The target is an LCCL domain-containing protein from the fish *Hucho hucho*. Every structure and every binding effect described here was predicted by computation, and none has been measured in a laboratory.

Target sequence: QIIVYVCVCVVTHYPPTTPSVVPAIECDVRAGKINLPEFIAKCPSDCKQTKSQIYGTGVFASISSICNAAIHSGVITNSGGKVIVRKMAGQNIYRGSNSHGLRSLSLPKWRESFVVSVGKPKKGVIYPSTLDYIPSRPTYSKTGEVEFFF
Starting binder, the first template: DEEERFFRRLRRRIRAIADRINRRDDGDPDGSYRDIYNALKQLRRYIRRARRGRDGRYFFRAREEELESLDRLVDDLLEELEDLIEEEEQQ

A model of the two together, with the target as the first chain:
């Protein structure tokens, strides 16, 4: 799966410099959309301004945005930065709070949670690829016309 | 007061939807994910009518930000339900 990408990046772009900057995720990306148990992500600046919602304190329901959860936890500031997301079993309750200039909401039991930490290199913890995202919502295929989200 | 009763009832209804999702995950279903999705869409319509006011007036202007946050929560739950429906229908 990976050999084609490596060949494109390494073989075809011969010098001068070679790695391109890792792109930031969007401010509204939710931890539940990434199908990895643990991963590193780069958060852009100004995610607080988007008001993407978060649910919980310290431990967040997986429908929470990654980057605002990281700001709420004090892991990054509104200037962005790299974070490690670790997915966990769901909690029976998520209590909202005000922390680091963001308000998180309460949520009852939710099936999947996550925590965030400073995004230092860690063995086996990778940036998500396109293949690690859960597919976009189906188009209107409920009537038997099959557009399997292709 | 009336405002607080409205929000208390609304939060209770949203909690009931989340509980239905969780019970289905636990193997104790109260309807299909699609049934839950349709119920939640009706609740979203109710919230959005309240934000715009019936007959052209806004309800609860002092707590509009809270109502907007609950609208967003409902949208977040709907998006999750869309993923769950897709996973179930691909089996």
């Amino acid at each position: 799966q990976i050999i084609v990408y490596v060949c494109v990046c390494v073989v075809t772009h011969y010098p001068p410099t070679t790695p391109s900057v890792v792109p930031a995720i969007e401010c509204d990306v939710r931890a539940g959309k990434i199908n990895l148990p643990e991963f590193i992500a780069k958060c852009p600046s100004d995610c607080k301004q988007t008001k993407s919602q978060i649910y919980g304190t310290g431990v967040f329901a997986s429908i929470s945005s990654i980057c605002n959860a990281a700001i709420h936890s004090g892991v990054i500031t509104n200037s962005g930065g790299k974070v490690i997301v670790r997915k966990m079993a769901g909690q029976n309750i998520y209590r909202g709070s005000n922390s680091h200039g963001l308000r998180s909401l309460s949520l009852p039991k939710w099936r999947e949670s996550f925590v965030v930490s400073v995004g230092k290199p860690k063995k086996g913890v990778i940036y998500p690829s396109t293949l690690d995202y859960i597919p976009s919502r189906p188009t209107y295929s409920k009537t038997g016309e099959v557009e399997f989200f292709f | 007061d009336e405002e607080e009763r409205f929000f208390r009832r609304l939060r209770r209804r949203i909690r009931a939807i989340a509980d239905r999702i969780n019970r289905r995950d636990d193997g104790d279903p109260d309807g299909s994910y699609r049934d839950i999705y349709n119920a939640l869409k009706q609740l979203r319509r109710y919230i959005r009518r309240a934000r715009r006011g019936r007959d052209g007036r806004y309800f609860f202007r002092a707590r509009e930000e809270e109502l907007e946050s609950l609208d967003r929560l409902v949208d977040d739950l709907l998006e999750e339900l869309e993923d769950l429906i897709e996973e179930e229908e691909q089996q």

The first mutant, L77A + E86P, changed two residues on the binder's third helix. It was predicted to weaken binding by a large margin, so the template stayed as it was. In the template, the binder's L77 rested against the target's W110, while E86 had no lasting contact with the target. The model could not place the mutant reliably, so its new contacts can't be read. Alanine leaves much less greasy surface to cover a tryptophan, and proline tends to disrupt a helix. Either edit could plausibly have done the damage, and this pair can't say which.

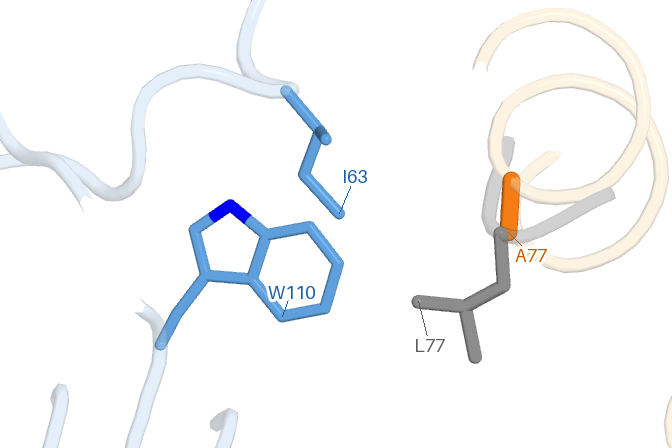
The edit L77A laid onto the template's pose, with the old side chain in gray, the new one in orange and the target's I63 and W110 in blue. Only one of the repeated predictions is pictured each time, with dashes for its possible hydrogen bonds; the description keeps to bonds found in a majority of the models.

L73F swapped one hydrophobic side chain on helix 3 for a larger, aromatic one. The mutant was predicted to weaken binding, and the template was kept. L73 had sat against the target's Y55 and L107, a small nonpolar patch. With phenylalanine there, the modelled complex lost its definition, so no replacement contacts can be described. The likeliest reading is one of size: the ring is bulkier than leucine and may not fit the space leucine filled.

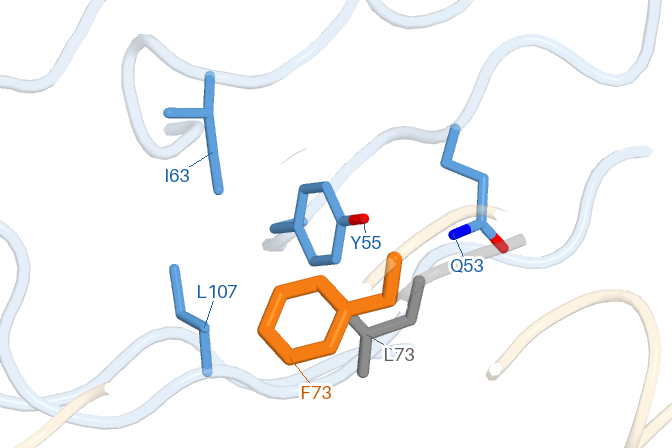
The edit L73F beside the target's Q53, Y55, I63 and L107.

E80I, also on helix 3, replaced a charged side chain with a nonpolar one. Predicted binding was essentially unchanged, and the template was not replaced. E80 had done two jobs, lying against the target's W110 and forming a salt bridge with its R111. I80 gave up the salt bridge but kept W110 and added contact with the target's I63. Greasy contact probably made up for the lost charge pairing, which suggests this spot accepts either kind of side chain.

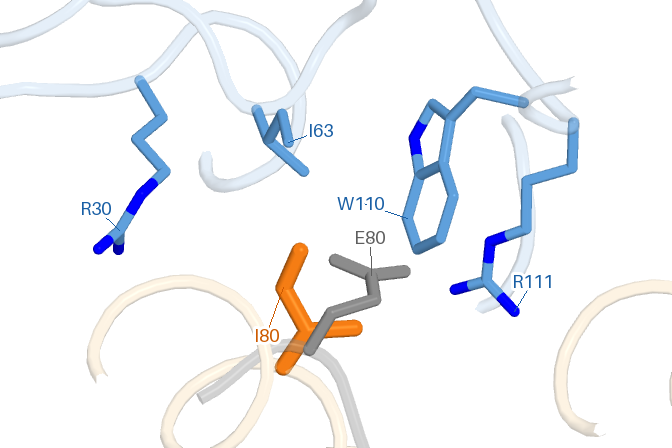
The edit E80I with the target's R30, I63, W110 and R111.

E65N + R72E altered two more helix 3 positions, and the pair was predicted to weaken binding. The template carried on unchanged. E65 had no steady contact with the target. R72 had more to lose: its side chain hydrogen-bonded to the backbone of the target's K51 and lay against Q53. The mutant's pose was too uncertain to read. Reversing the charge at 72 puts an acid near the target's lysine, which should attract rather than repel, so simple charge matching does not explain the drop. Losing arginine's length and its hydrogen bond might, though E65N was changed at the same time.

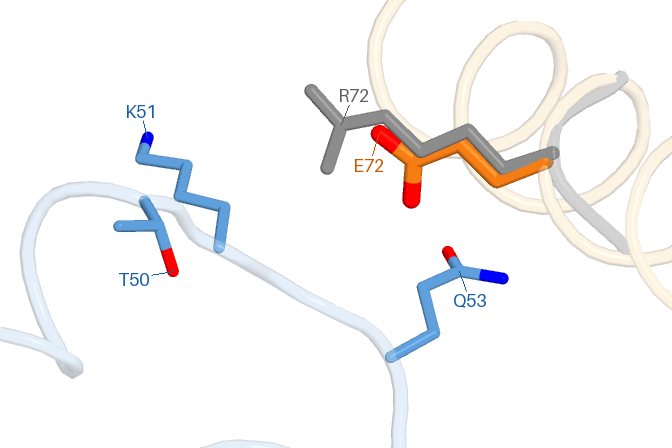
The edit R72E laid onto the template's pose, near the target's T50, K51 and Q53.

D76N + E82N removed two negative charges from helix 3 by turning acids into their neutral relatives. This mutant too was predicted to weaken binding, and it was not carried forward. D76 had formed a salt bridge with the target's R30 and a hydrogen bond to its Y55, whereas E82 only grazed R137 and P138. The new complex was not modelled with confidence. Asparagine is close to aspartate in size but cannot form a salt bridge, so the lost charge at 76 is a reasonable suspect. The pair alone can't confirm it.

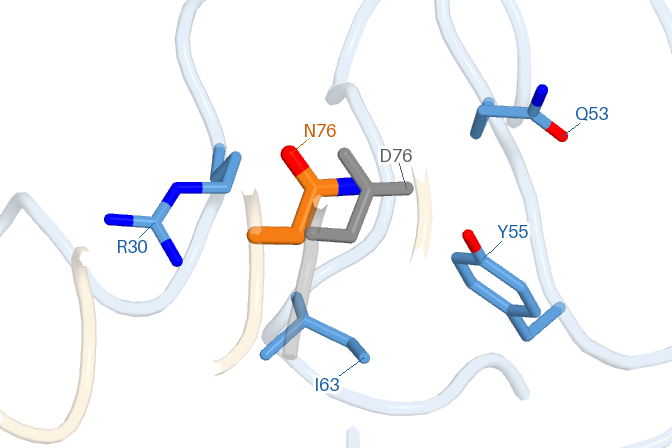
The edit D76N with the target's R30, Q53, Y55 and I63.

E82N was then tried by itself. Predicted binding stayed about level, and the template held its place. N82 still made only a glancing contact with the target's R137. The binder shifted somewhat in the model, and its D83 came to rest against the target's I134. Since this edit alone cost little, the weakness of the previous pair probably came from D76N, or from the two edits acting together.

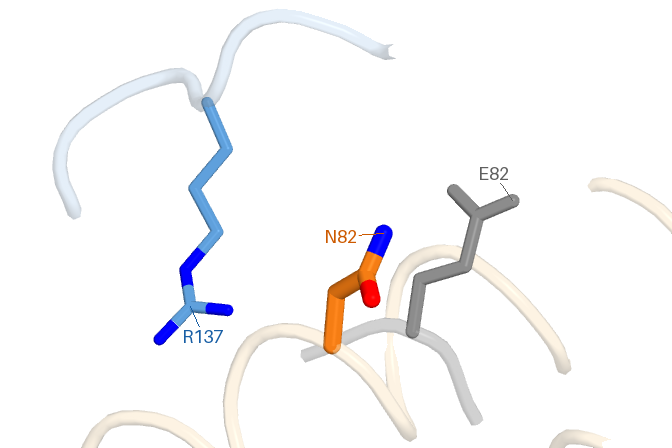
The edit E82N beside the target's R137.

D19Q + E79D paired a helix 1 edit with one on helix 3. The mutant was predicted to bind about as well as the template, which remained in use. Residue 19 touched nothing steadily on the target, before or after. E79 had formed salt bridges with the target's R30 and K33; the shorter D79 kept only the one to R30. Elsewhere, the binder's D26 lost its salt bridge with K109, while N22 gained a hydrogen bond to the backbone of R111 and S69 gained contact with L105. These small losses and gains may have roughly balanced.

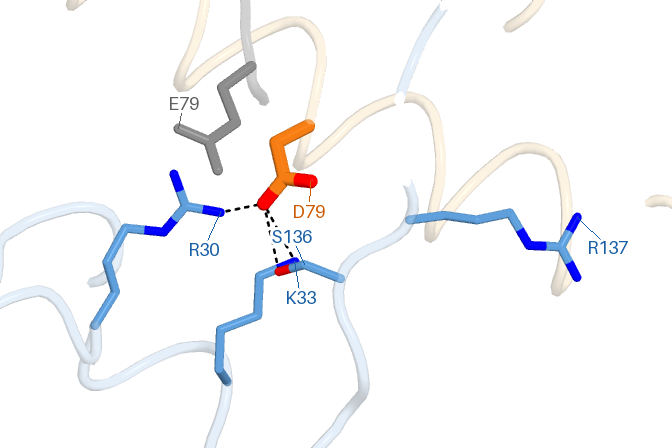
The edit E79D with the target's R30, K33, S136 and R137.

R34F + R72N returned to position 72 with a neutral side chain and also changed helix 2. Predicted binding was again much the same, and the template was retained. Residue 34 had no steady target contact in either form. N72 lost arginine's bond to the backbone of K51 but stayed against the target's Q53 and hydrogen-bonded to it. The binder's S69, in turn, lost its own side-chain bond to Q53. A small polar group seems able to serve at 72, presumably because it can still pair with the polar glutamine.

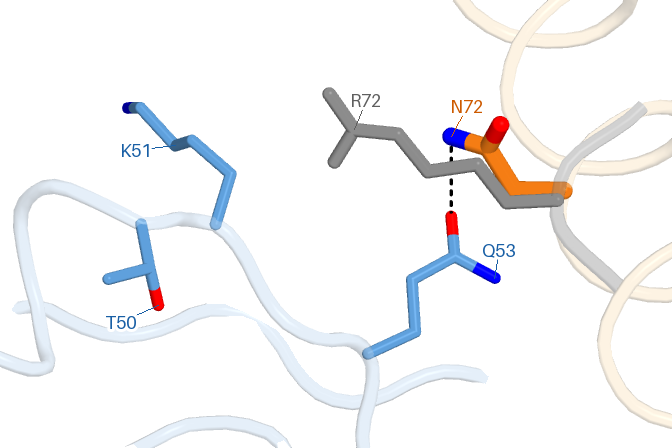
The edit R72N near the target's T50, K51 and Q53.

S69R put a long, positively charged side chain at the start of the helix 3 contact region. It left predicted binding nearly where it was, so the template did not change. S69 had bonded to the target's Q53 through both its backbone and its side chain. R69 kept the backbone bond, lost the side-chain one and reached over to R103 and L105. The pose also moved. Extra contact with L105 may have been offset by the repulsion expected between two arginines.

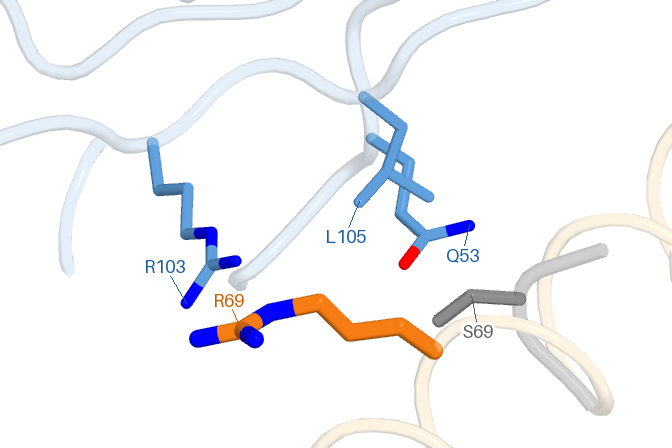
The edit S69R with the target's Q53, R103 and L105.

D76F placed a large aromatic ring where the aspartate had been. It was predicted to weaken binding, and the template was left alone. The edit removed the partner of the target's R30 and Y55, and the model gave no reliable picture of what took its place. This time no second edit clouds the reading. Phenylalanine can offer neither a negative charge nor a side-chain hydrogen bond, which probably explains the loss and fits the earlier suspicion about D76N.

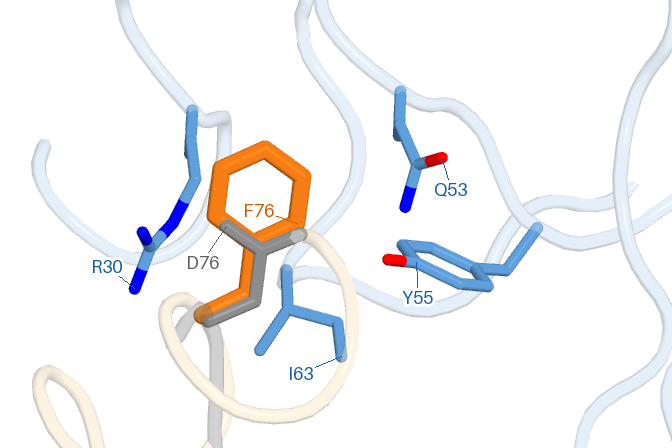
The edit D76F laid onto the template's pose, with the target's R30, Q53, Y55 and I63.

E87R reversed the charge near the end of helix 3, at a position with no steady target contact. It was predicted to strengthen binding by a large margin and became the new template. R87 lay against the target's I134, and the binder's D83 joined it there. One feature looked unfavorable: the binder's R34 now sat near the target's R137, positive beside positive. The long carbon chain of arginine can cover a nonpolar residue such as I134, but that modest contact seems too small to account for the whole gain.

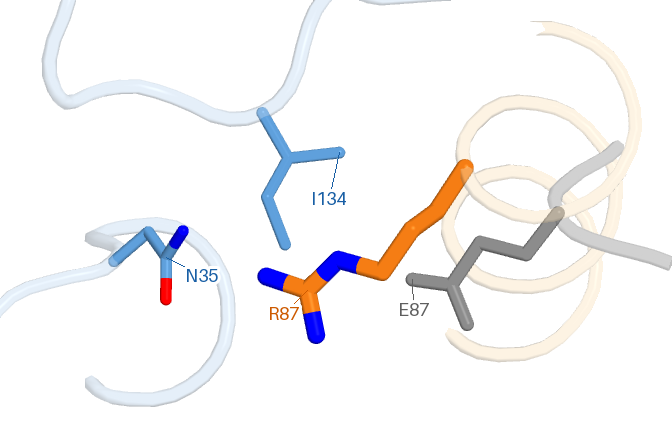
The edit E87R beside the target's N35 and I134.

A18M + E82D, built on the E87R template, enlarged a helix 1 side chain and shortened an acid on helix 3. The pair was predicted to strengthen binding strongly once more, and it took over as the template. A18 had touched only the target's W110; M18 reached L107, P108 and W110. E82 had no steady contact in this template, while D82 formed a salt bridge with R137. E86 also came to rest on I134 and R137, although E80 now sat near the target's E112, a like charge. More greasy cover and a new charge pair both suit their surroundings, but the two edits were never separated, so the credit stays shared.

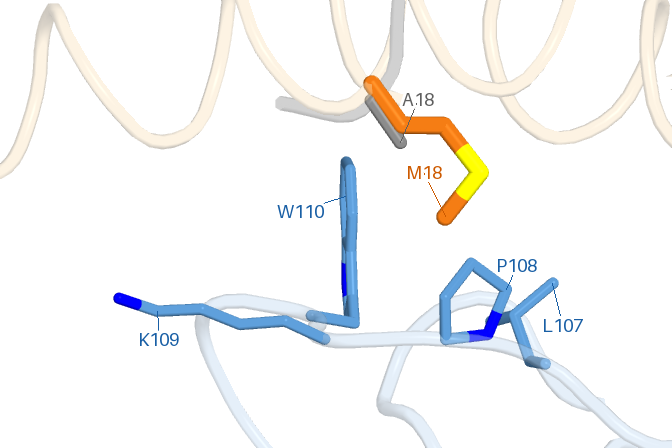
The edit A18M with the target's L107, P108, K109 and W110.

E86A cut a helix 3 side chain back to a small stub. Predicted binding hardly moved, and the template was kept. E86 had rested on the target's I134, P135 and R137; A86 only brushed the last two. The binder's N22 gained a hydrogen bond to the backbone of R111. So the contacts made by E86 appear to add little, perhaps because neighboring residues already cover that region.

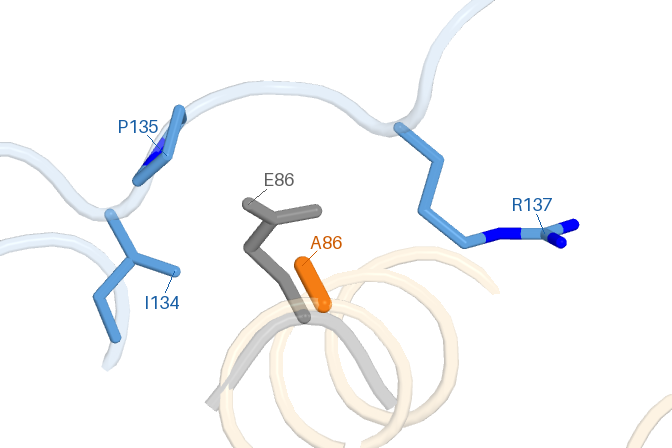
The edit E86A near the target's I134, P135 and R137.

E86D kept the negative charge at the same position but shortened its reach. The outcome was again close to level, with no change of template. D86 dropped I134 and P135 and formed a salt bridge with the target's R137. N22 gained the same bond to the backbone of R111, while R87 lost its contact with I134. That last loss is instructive: contact between R87 and I134 can go without a clear predicted cost, so it is unlikely to be the full reason E87R helped.

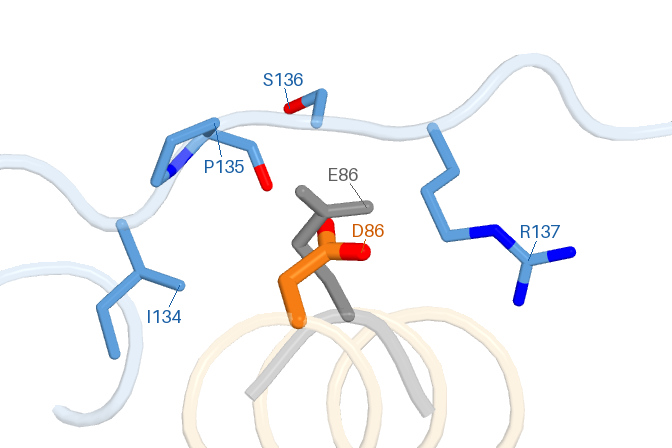
The edit E86D with the target's I134, P135, S136 and R137.

N22Q + Y37R lengthened a polar side chain on helix 1 and added a positive charge on helix 2. The mutant was predicted to bind about as well as the template, which stayed in place. N22 had hydrogen-bonded to the backbone of the target's K109 and lain against that residue. Q22 kept both contacts, added a bond to the backbone of R111 and touched W110. Against that, R37 came close to the like-charged R137, D26 lost its salt bridge with K109, and L84 lost its contact with R111. The gains and losses may simply have cancelled.

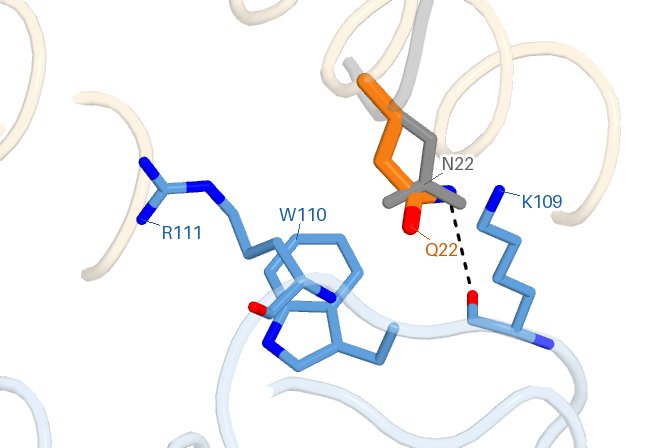
The edit N22Q beside the target's K109, W110 and R111.

L77F tested a larger hydrophobic side chain at the position beside W110. It was predicted to weaken binding severely, and the template was not replaced. On paper the contacts looked richer: L77 had covered the target's I63 and W110, and F77 covered both plus L107. The binder's E79 did lose its contact along R30, but that seems a small price. The listed contacts therefore don't explain the drop. Perhaps the bulkier ring is a strained fit there.

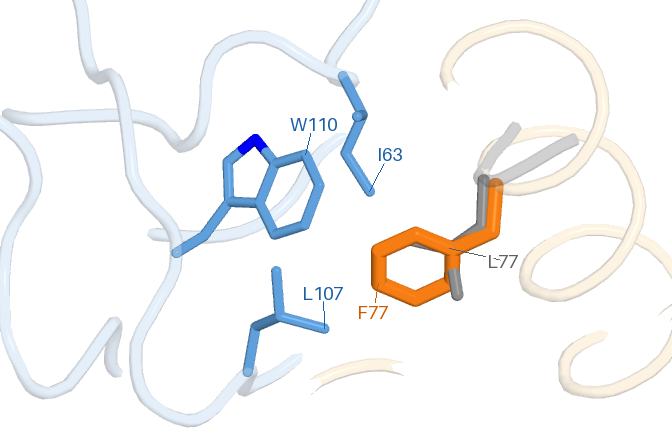
The edit L77F with the target's I63, L107 and W110.

N22Y put a large aromatic side chain on helix 1. This mutant was predicted to weaken binding, so the template stood. Y22 still bonded to the backbone of K109, added a bond to that of W110 and spread over K109, W110 and R111. D26 lost its salt bridge with K109, but the same loss accompanied N22Q, which was roughly neutral. Again the contacts leave the result unexplained; the side chain's size is one possible cause.

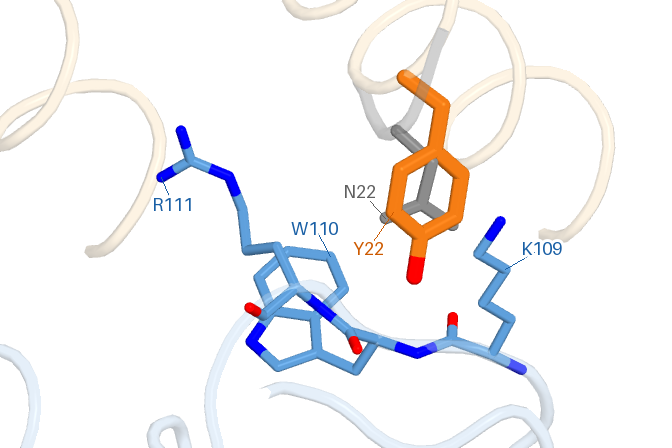
The edit N22Y near the target's K109, W110 and R111.

The best design overall was therefore the starting binder with E87R, A18M and E82D, predicted to bind far more strongly than the original.

Best design: DEEERFFRRLRRRIRAIMDRINRRDDGDPDGSYRDIYNALKQLRRYIRRARRGRDGRYFFRAREEELESLDRLVDDLLEELDDLIEREEQQ

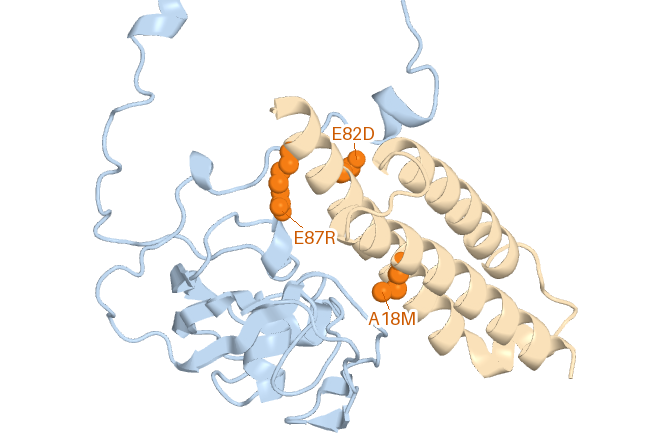
The whole complex of the best design, with the target in pale blue, the binder in pale orange and the side chains that differ from the start as orange spheres.

The predictions favor a binder that covers a greasy patch and surrounds it with well-placed acids. The patch is formed by the target's I63, L107, P108 and W110, and the binder meets it mainly from positions 18, 21, 73 and 77. Leucine looks best of the residues tried at 73 and 77. Phenylalanine was predicted to hurt at both, and alanine at 77 is doubtful because it was tested only alongside a proline. Methionine at 18 looks promising, though it shares its credit with E82D.

Around the patch, the target is rich in positive charge: R30, K33, K109, R111 and R137. Aspartate at 76 seems the most valuable acid, since phenylalanine was predicted to weaken binding there, as was asparagine when paired with E82N. Position 79 seems to accept either acid, although the shorter one was tried only with D19Q. Aspartate at 82 can pair with R137. Not every acid matters equally, because isoleucine was tolerated at 80 and alanine at 86. D25 and D26 also pair with R111 and K109, but neither was tested directly.

Polar positions need side chains of the right size. Asparagine suits 22 and glutamine seems acceptable, while tyrosine does not. Arginine or asparagine can serve at 72, with glutamate a likely poor choice, and 69 tolerates serine or arginine. Arginine is strongly favored over glutamate at 87, for reasons the contacts only partly show.

The main things to avoid are aromatic bulk at 22, 73, 76 and 77, and the loss of the acid at 76. More contact did not reliably mean stronger predicted binding: fit counted as much as coverage.